# Reading a nanobody's interface with an LpdD-like protein

The target is an LpdD-like chaperone-like domain-containing protein from Brevibacillus: MKKRPFNIEVRRQMMGDDIVYLIGGGVVHIGAVATAYWQDEQVKVELITLPGHKEDQLALECASLACEHQKCTVTAIVGIHIDQASKEEIMLAVKTAREAMHEELFGETK

The starting binder is a nanobody: QVQLQESGGGLVQAGGSLRLSCAASGSKRRFPLMGWYRQAPGKQREFVAISVGNSTIYAGSVKGRFTISRDNAKNTVYLQMNSLEPEDTAVYYCNVVDYVDPYWGQGTQVTVSA

Folding the sequences together gives this model.
């Protein structure tokens, strides 16, 4: 198990041929959910952002990139909360989540 | 370092059109994801449109009125905004992601008067 700042973790769960990604960190919860699906040779996405949460960008990025790459339905569920986080800590958490997401989607390429 | 240059904002009457552009420089590779977000006063920033691969994705509130496009040779993303409504008033931000590093433009104000 990789140790990341703020316990950032990406878990992949298969649902048949489709994929669910769970992206959590700090005080884990659900802040945003995006479902992307492949239709008419394009990615289509439905996004739910819960009030007061800003994880919508990560959910959208994960679901859309994964769907574009895998051509299947992908749901990304994101919840990262760090109590009293500084701007620098928020930036690090988001960057860490993107790195973890990229590793899960494409392997460990940089 | 990636640098973003946005243009095209301004004041327009309801029903009018604007075209935003955002040119990215400082990277020799294409960005897998480019897009636009917006933030109205007192509201959370919200997704407007993104381009990923050959796909374009829109927020429900702008679908059918806005069109995102990109010119990969110029690393430039565009947002054509038609049939503008007062609710579209916001600062619009260009966003690109280079590998895992997001870059944001400075924002451009779009104001739609009734």
């Amino acid at each position: 198990m990789k140790k990341r700042p703020f316990n950032i973790e990406v878990r992949r769960q298969m649902m048949g041929d489709d994929i669910v990604y769970l992206i959590g960190g700090g005080v884990v919860h659900i802040g945003a959910v995006a479902t992307a699906y492949w239709q008419d040779e394009q990615v289509k996405v439905e996004l739910i952002t819960l009030p007061g949460h800003k994880e919508d960008q990560l959910a959208l990025e994960c679901a859309s990139l994964a769907c574009e790459h895998q051509k299947c339905t992908v749901t990304a569920i994101v919840g990262i909360h760090i109590d009293q986080a500084s701007k620098e800590e928020i930036m690090l958490a988001v960057k860490t989540a993107r790195e973890a997401m990229h590793e899960e989607l494409f392997g460990e390429t940089k | 370092q990636v640098q973003l240059q946005e243009s095209g904002g301004g004041l327009v009457q309801a029903g009018g059109s604007l075209r935003l552009s955002c040119a990215a420089s400082g990277s020799k590779r294409r960005f897998p994801l480019m897009g636009w977000y917006r933030q109205a006063p007192g509201k959370q920033r919200e997704f407007v449109a993104i381009s990923v691969g050959n796909s374009t994705i829109y927020a429900g509130s702008v679908k059918g009125r806005f069109t995102i496009s990109r010119d990969n040779a110029k690393n430039t993303v565009y947002l054509q905004m038609n049939s503008l409504e007062p609710e579209d008033t916001a600062v619009y931000y260009c966003n690109v992601v280079d590998y895992v590093d997001p870059y944001w433009g400075q924002g451009t104000q779009v104001t739609v008067s009734a």

The site combines target strands (Q42, V43, V45, L47), a helical face where L60 and L65 lie among Q57, E61 and E68, and a charged helical stretch from K95 to E103. The binder's CDR2 spans the strands and helical face, CDR1 and the framework join it there, and CDR3 reaches the charged stretch. Numbering is sequential along each chain.

All structures and binding outcomes here are computed, not measured. Each trial modifies the reference, the best design so far.

## Trial 1: Y99R and V100A

In CDR3, Y99 rests against target H102 and K110, and V100 against R98, E99 and H102. Carrying Y99R and V100A, the nanobody is predicted to bind more strongly and becomes the reference. R99 makes a backbone hydrogen bond to target H102, while A100 keeps valine's partners. Less bulk may help the loop settle, but neither change is isolated.

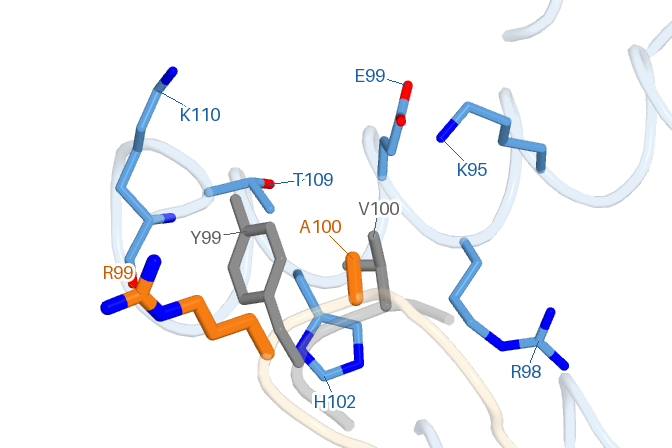
Y99R and V100A appear beside target R98, E99 and H102, with old side chains gray, new ones orange and target residues blue. Each close-up shows one of several predicted models, with close polar atoms joined by dashes; the text counts only contacts that most of the models share.

## Trial 2: P32Y

P32 in CDR1 only grazes target L65. The P32Y variant is expected to associate less readily than the reference. Tyrosine does lean on L65, but binder V52 loses target S64, so the ring may nudge CDR2 aside.

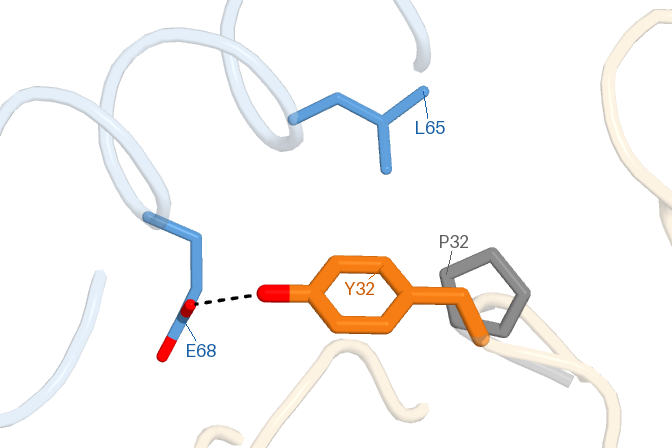
P32Y is shown with target L65 and E68.

## Trial 3: R99K

Binder R99 has its backbone bond to target H102. According to the prediction, R99K binds about as well, and the reference stays. Lysine finds no lasting contact, while binder T56 gains a backbone bond to target Q42. Arginine itself seems dispensable here.

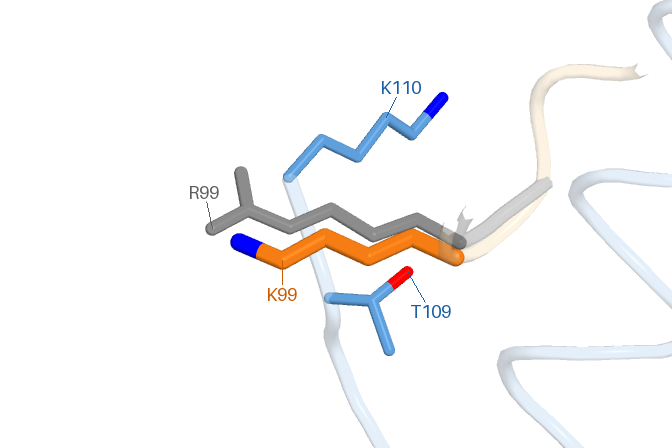
R99K is shown with target T109 and K110.

## Trial 4: P32A, S55G and V97I

Binder P32 brushes target L65, and V97 brushes E61 and H102. S55 in CDR2 sits against target Q42 and V43, hydrogen-bonding to the V43 backbone. With P32A, S55G and V97I in place, predicted binding is far weaker, and no reliable pose emerges. Losing the serine hydroxyl is one plausible cause.

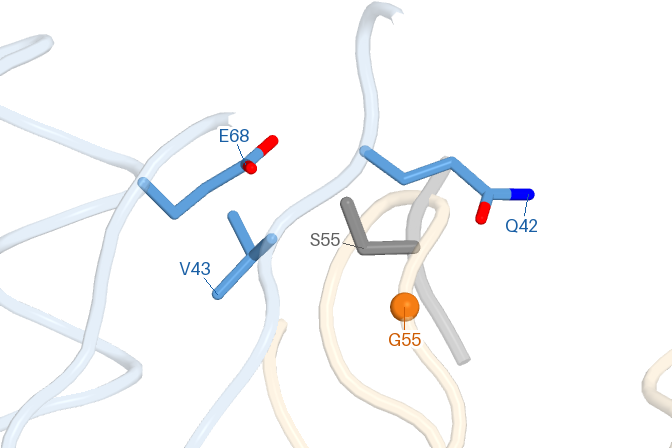
S55G is shown with target Q42, V43 and E68.

## Trial 5: P102A

P102 in CDR3 lies against target R98. P102A reinforces the modelled interaction and is kept. Alanine hardly reaches R98, but binder V97 now meets target E61, R99 trades its bond to H102 for packing, and D101 no longer sits close to the like-charged E99. Removing proline probably lets the loop reseat.

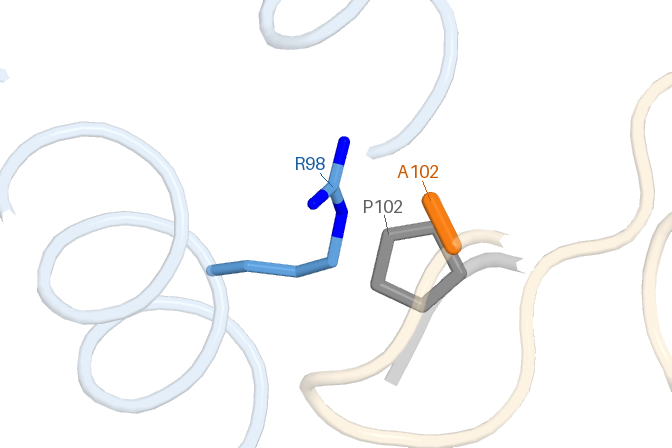
P102A is shown with target R98.

## Trial 6: A100M

Binder A100 now contacts target E99. Carrying A100M, the nanobody is expected to bind far more weakly. Methionine still touches E99, but binder R99 and Q44 lose their packing against target H102 and H53, respectively. The longer side chain may lever the binder away.

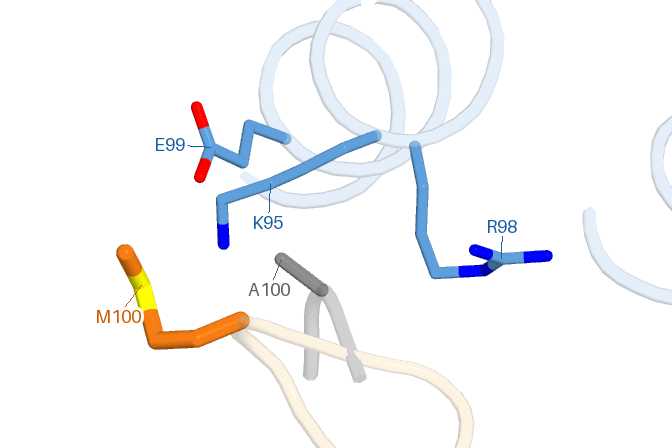
A100M is shown with target K95, R98 and E99.

## Trial 7: I50F and D101E

I50 in CDR2 covers target L60, and D101 in CDR3 forms a salt bridge with target K95. With I50F and D101E, the binder is predicted to associate far less readily. Phenylalanine only skims L60 and S64; glutamate keeps the bridge but approaches target E99. Binder N95 and V97 also lose target Q57 and E61. Poor fit and repulsion could both contribute.

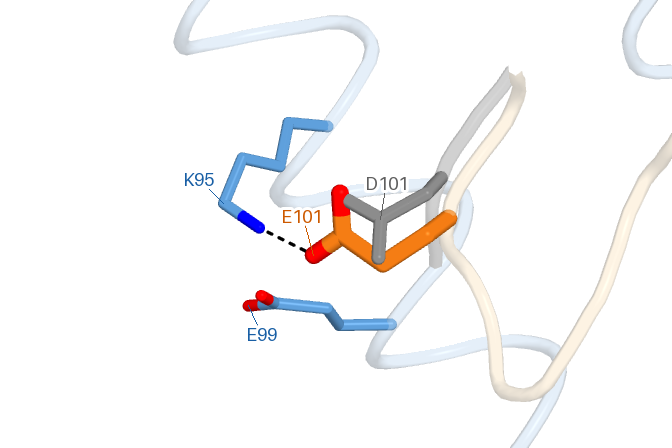
D101E is shown with target K95 and E99.

## Trial 8: L33I

L33 in CDR1 lies across target E61 and L65. By the prediction, L33I binds better, making it the reference. Isoleucine has the same partners, so the contacts do not explain the gain; its branching may simply fit better.

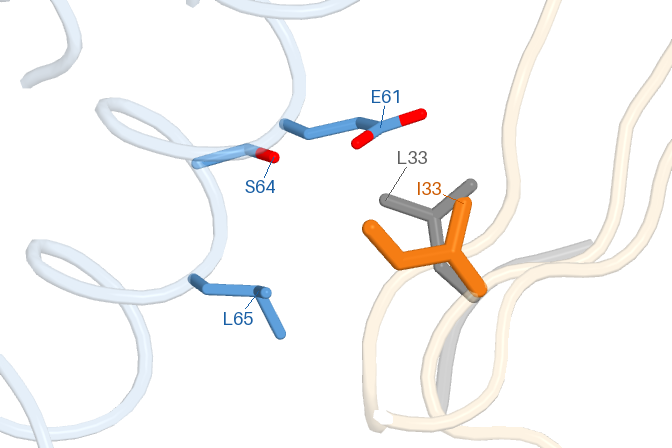
L33I is shown with target E61, S64 and L65.

## Trial 9: S55T

Binder S55 nestles against target Q42 and V43 and bonds to the latter's backbone. With S55T in place, computed binding is far weaker. Threonine touches V43 and E68 but lacks that bond, and binder N54 and T56 lose their backbone bonds to Q42. One added methyl apparently disrupts this close pairing.

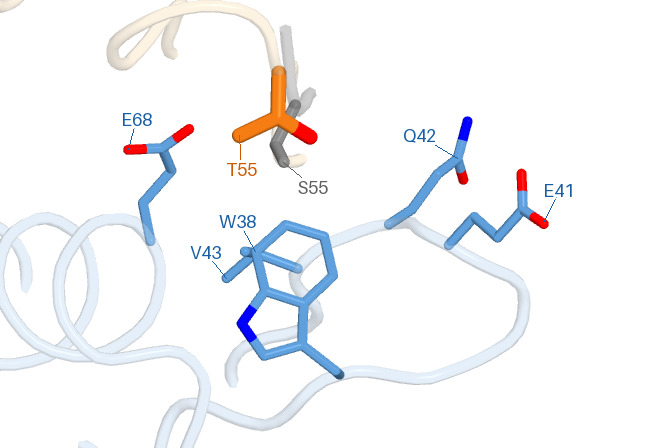
S55T is shown with target Q42, V43 and E68.

## Trial 10: R99D

Binder R99 leans on target H102. R99D undermines the predicted interaction, even though aspartate keeps that contact and adds a hydrogen bond. Since lysine is tolerated, the likely problem is negative charge near target E99 and E103.

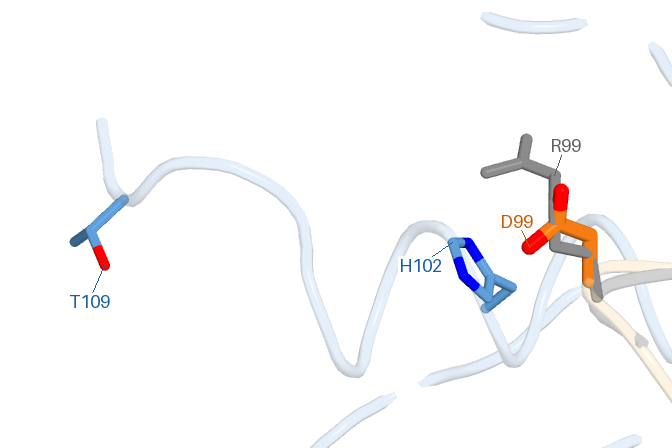
R99D is shown with target H102 and T109.

## Trial 11: S55L, I57N and R99N

Binder S55 and I57 hold the target strand at Q42, V43 and V45, while R99 meets H102. Carrying S55L, I57N and R99N, the nanobody is predicted to be a far weaker binder and cannot be placed with confidence. Crowding at 55 and lost hydrophobic contact at 57 are reasonable suspects.

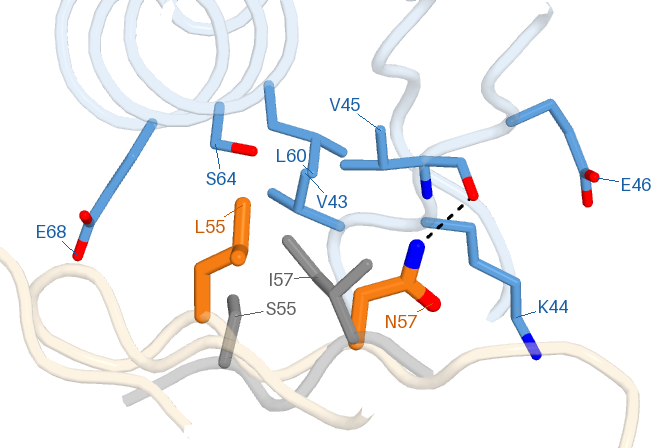
S55L and I57N are shown with target V43, V45 and E68.

## Trial 12: I33W and S55A

Binder I33 contacts target E61 and L65, and S55 bonds to the V43 backbone. The variant with I33W and S55A is expected to associate far less readily. Tryptophan exchanges L65 for L60, alanine touches V43 without bonding, and the flanking backbone bonds to target Q42 disappear. Either change could be unseating CDR2.

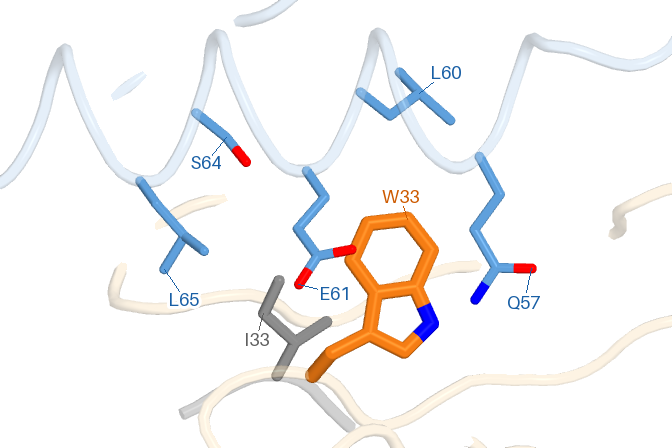
I33W is shown with target L60, E61 and L65.

## Trial 13: A100K

Binder A100 sits against target E99. According to the prediction, A100K binds worse. Lysine keeps the contact without forming a salt bridge, so the contacts show no cause. Its length, or repulsion from target K95 and R98, may be responsible.

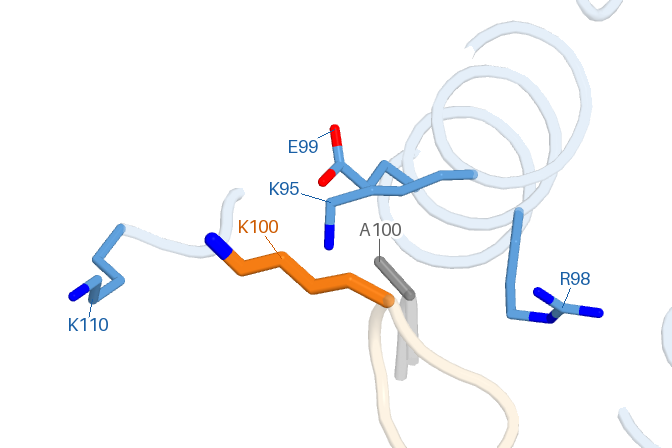
A100K is shown with target K95, R98 and E99.

## Trial 14: I50D, V52D and G53E

In CDR2, I50 meets target L60, V52 covers S64, L65 and E68, and G53 grazes E68. With I50D, V52D and G53E in place, modelled binding is far weaker, with no trustworthy pose. Carboxylates are presumably costly to bury against leucines and beside a glutamate.

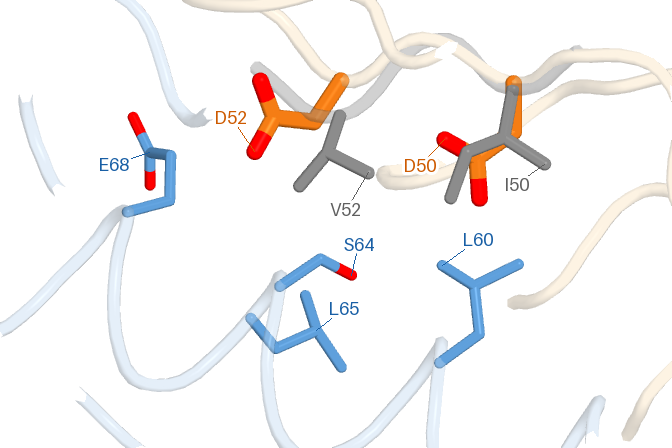
I50D and V52D, laid onto the reference's pose, are shown with target L60, L65 and E68.

## Trial 15: I50V

Binder I50 presses on target L60. I50V weakens the computed interaction. One carbon shorter, valine scarcely reaches the leucine, suggesting that this hydrophobic contact needs isoleucine's reach.

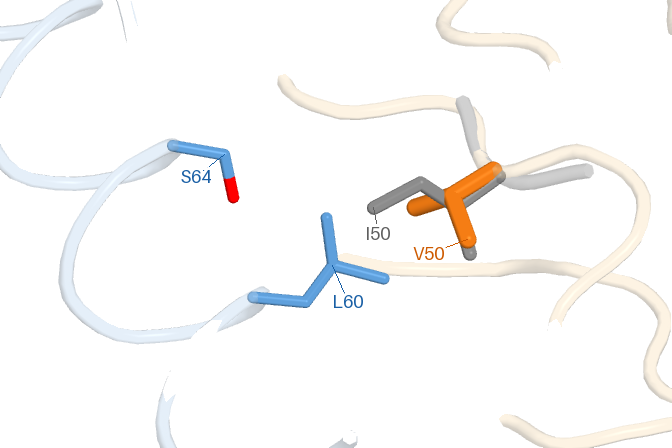
I50V is shown with target L60 and S64.

## Trial 16: I57Y

I57 in CDR2 rests on target V43 and V45. Carrying I57Y, the nanobody is expected to bind more weakly. Tyrosine spans target V45, L47 and L60, while binder F47 and I50 both lose L60. The ring seems to displace useful packing, which new hydrogen bonds elsewhere do not repay.

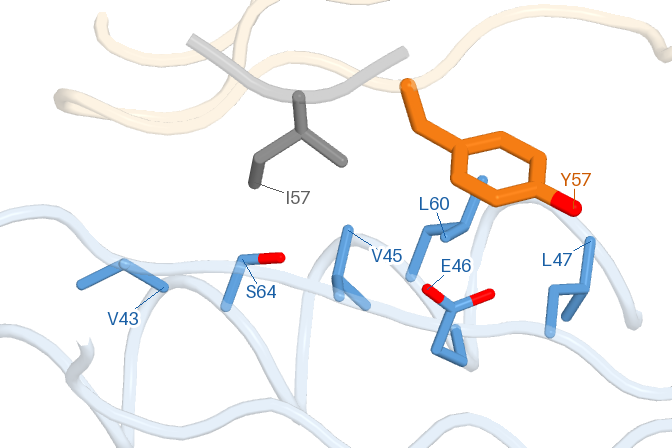
I57Y is shown with target V43, V45, L47 and L60.

## Trial 17: A100T and D101R

Binder A100 touches target E99, and D101 pairs with target K95. The variant with A100T and D101R is predicted to associate far less readily. Threonine retains E99, but arginine loses the bridge and only brushes K95 and R98. Charge reversal and added bulk at 100 may both hurt.

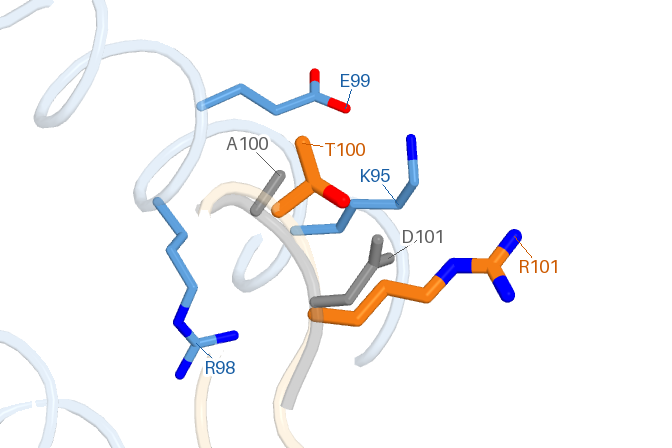
A100T and D101R are shown with target K95, R98 and E99.

## Trial 18: S55F, N95L and A100G

Binder S55 bonds to target V43, N95 in CDR3 bonds to target Q57, and A100 meets E99. By the prediction, S55F, N95L and A100G together bind far worse, leaving the pose uncertain. Neither phenylalanine nor leucine can supply those side-chain hydrogen bonds, which may account for it.

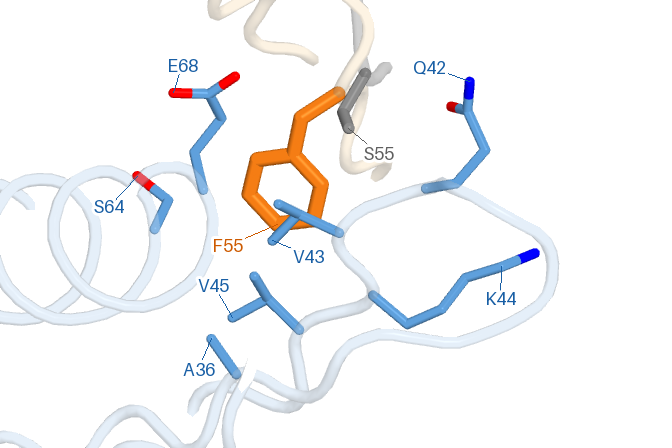
S55F, laid onto the reference's pose, is shown with target Q42, V43 and E68.

## Trial 19: M34V, T56L and D98G

M34 in CDR1 and D98 in CDR3 have no persistent target contact; T56 in CDR2 makes a backbone bond to target Q42. With M34V, T56L and D98G in place, predicted binding is stronger, and all three are kept. L56 preserves the bond, G98 grazes target R98, and binder V97 settles against that arginine, although D101 loses its salt bridge. Glycine may let CDR3 adjust, but the changes cannot be separated.

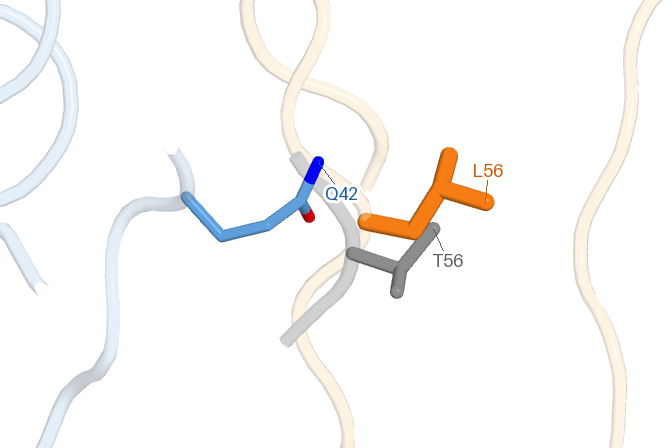
T56L is shown with target Q42.

## The final design

The best design comes from trial 19 and carries L33I, M34V, T56L, D98G, Y99R, V100A and P102A: QVQLQESGGGLVQAGGSLRLSCAASGSKRRFPIVGWYRQAPGKQREFVAISVGNSLIYAGSVKGRFTISRDNAKNTVYLQMNSLEPEDTAVYYCNVVGRADAYWGQGTQVTVSA

It is predicted to bind far better than the start, through a confidently modelled interface. Its R99 now forms a salt bridge with target E103 and a hydrogen bond to T109.

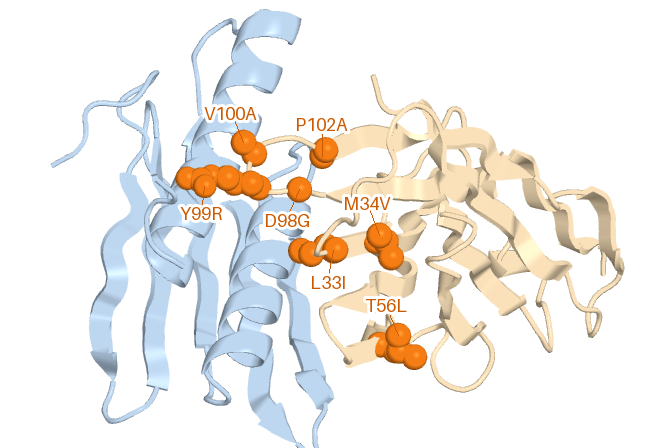
The final complex shows the target in pale blue, the binder in pale orange and the changed side chains as orange spheres.

## What this target wants

The predictions favor a CDR2 fitted closely to the target strand: serine at 55 bonding to V43, flanked by backbone bonds to Q42. Every variant replacing that serine fares far worse, although only threonine is tested alone.

Around it, they favor medium-sized aliphatic side chains, with binder I33 and V52 on target L65, I50 on L60, and I57 on V43 and V45. Framework F47 shares L60, while binder Y37, N95 and W104 surround target Q57. In CDR3, the preference is for a positive residue at 99 and alanines at 100 and 102.

The predictions argue against long side chains at binder position 100, aspartate at 99, valine at 50 and tyrosine at 32 or 57. Combined changes also caution against an acidic CDR2 and arginine at 101.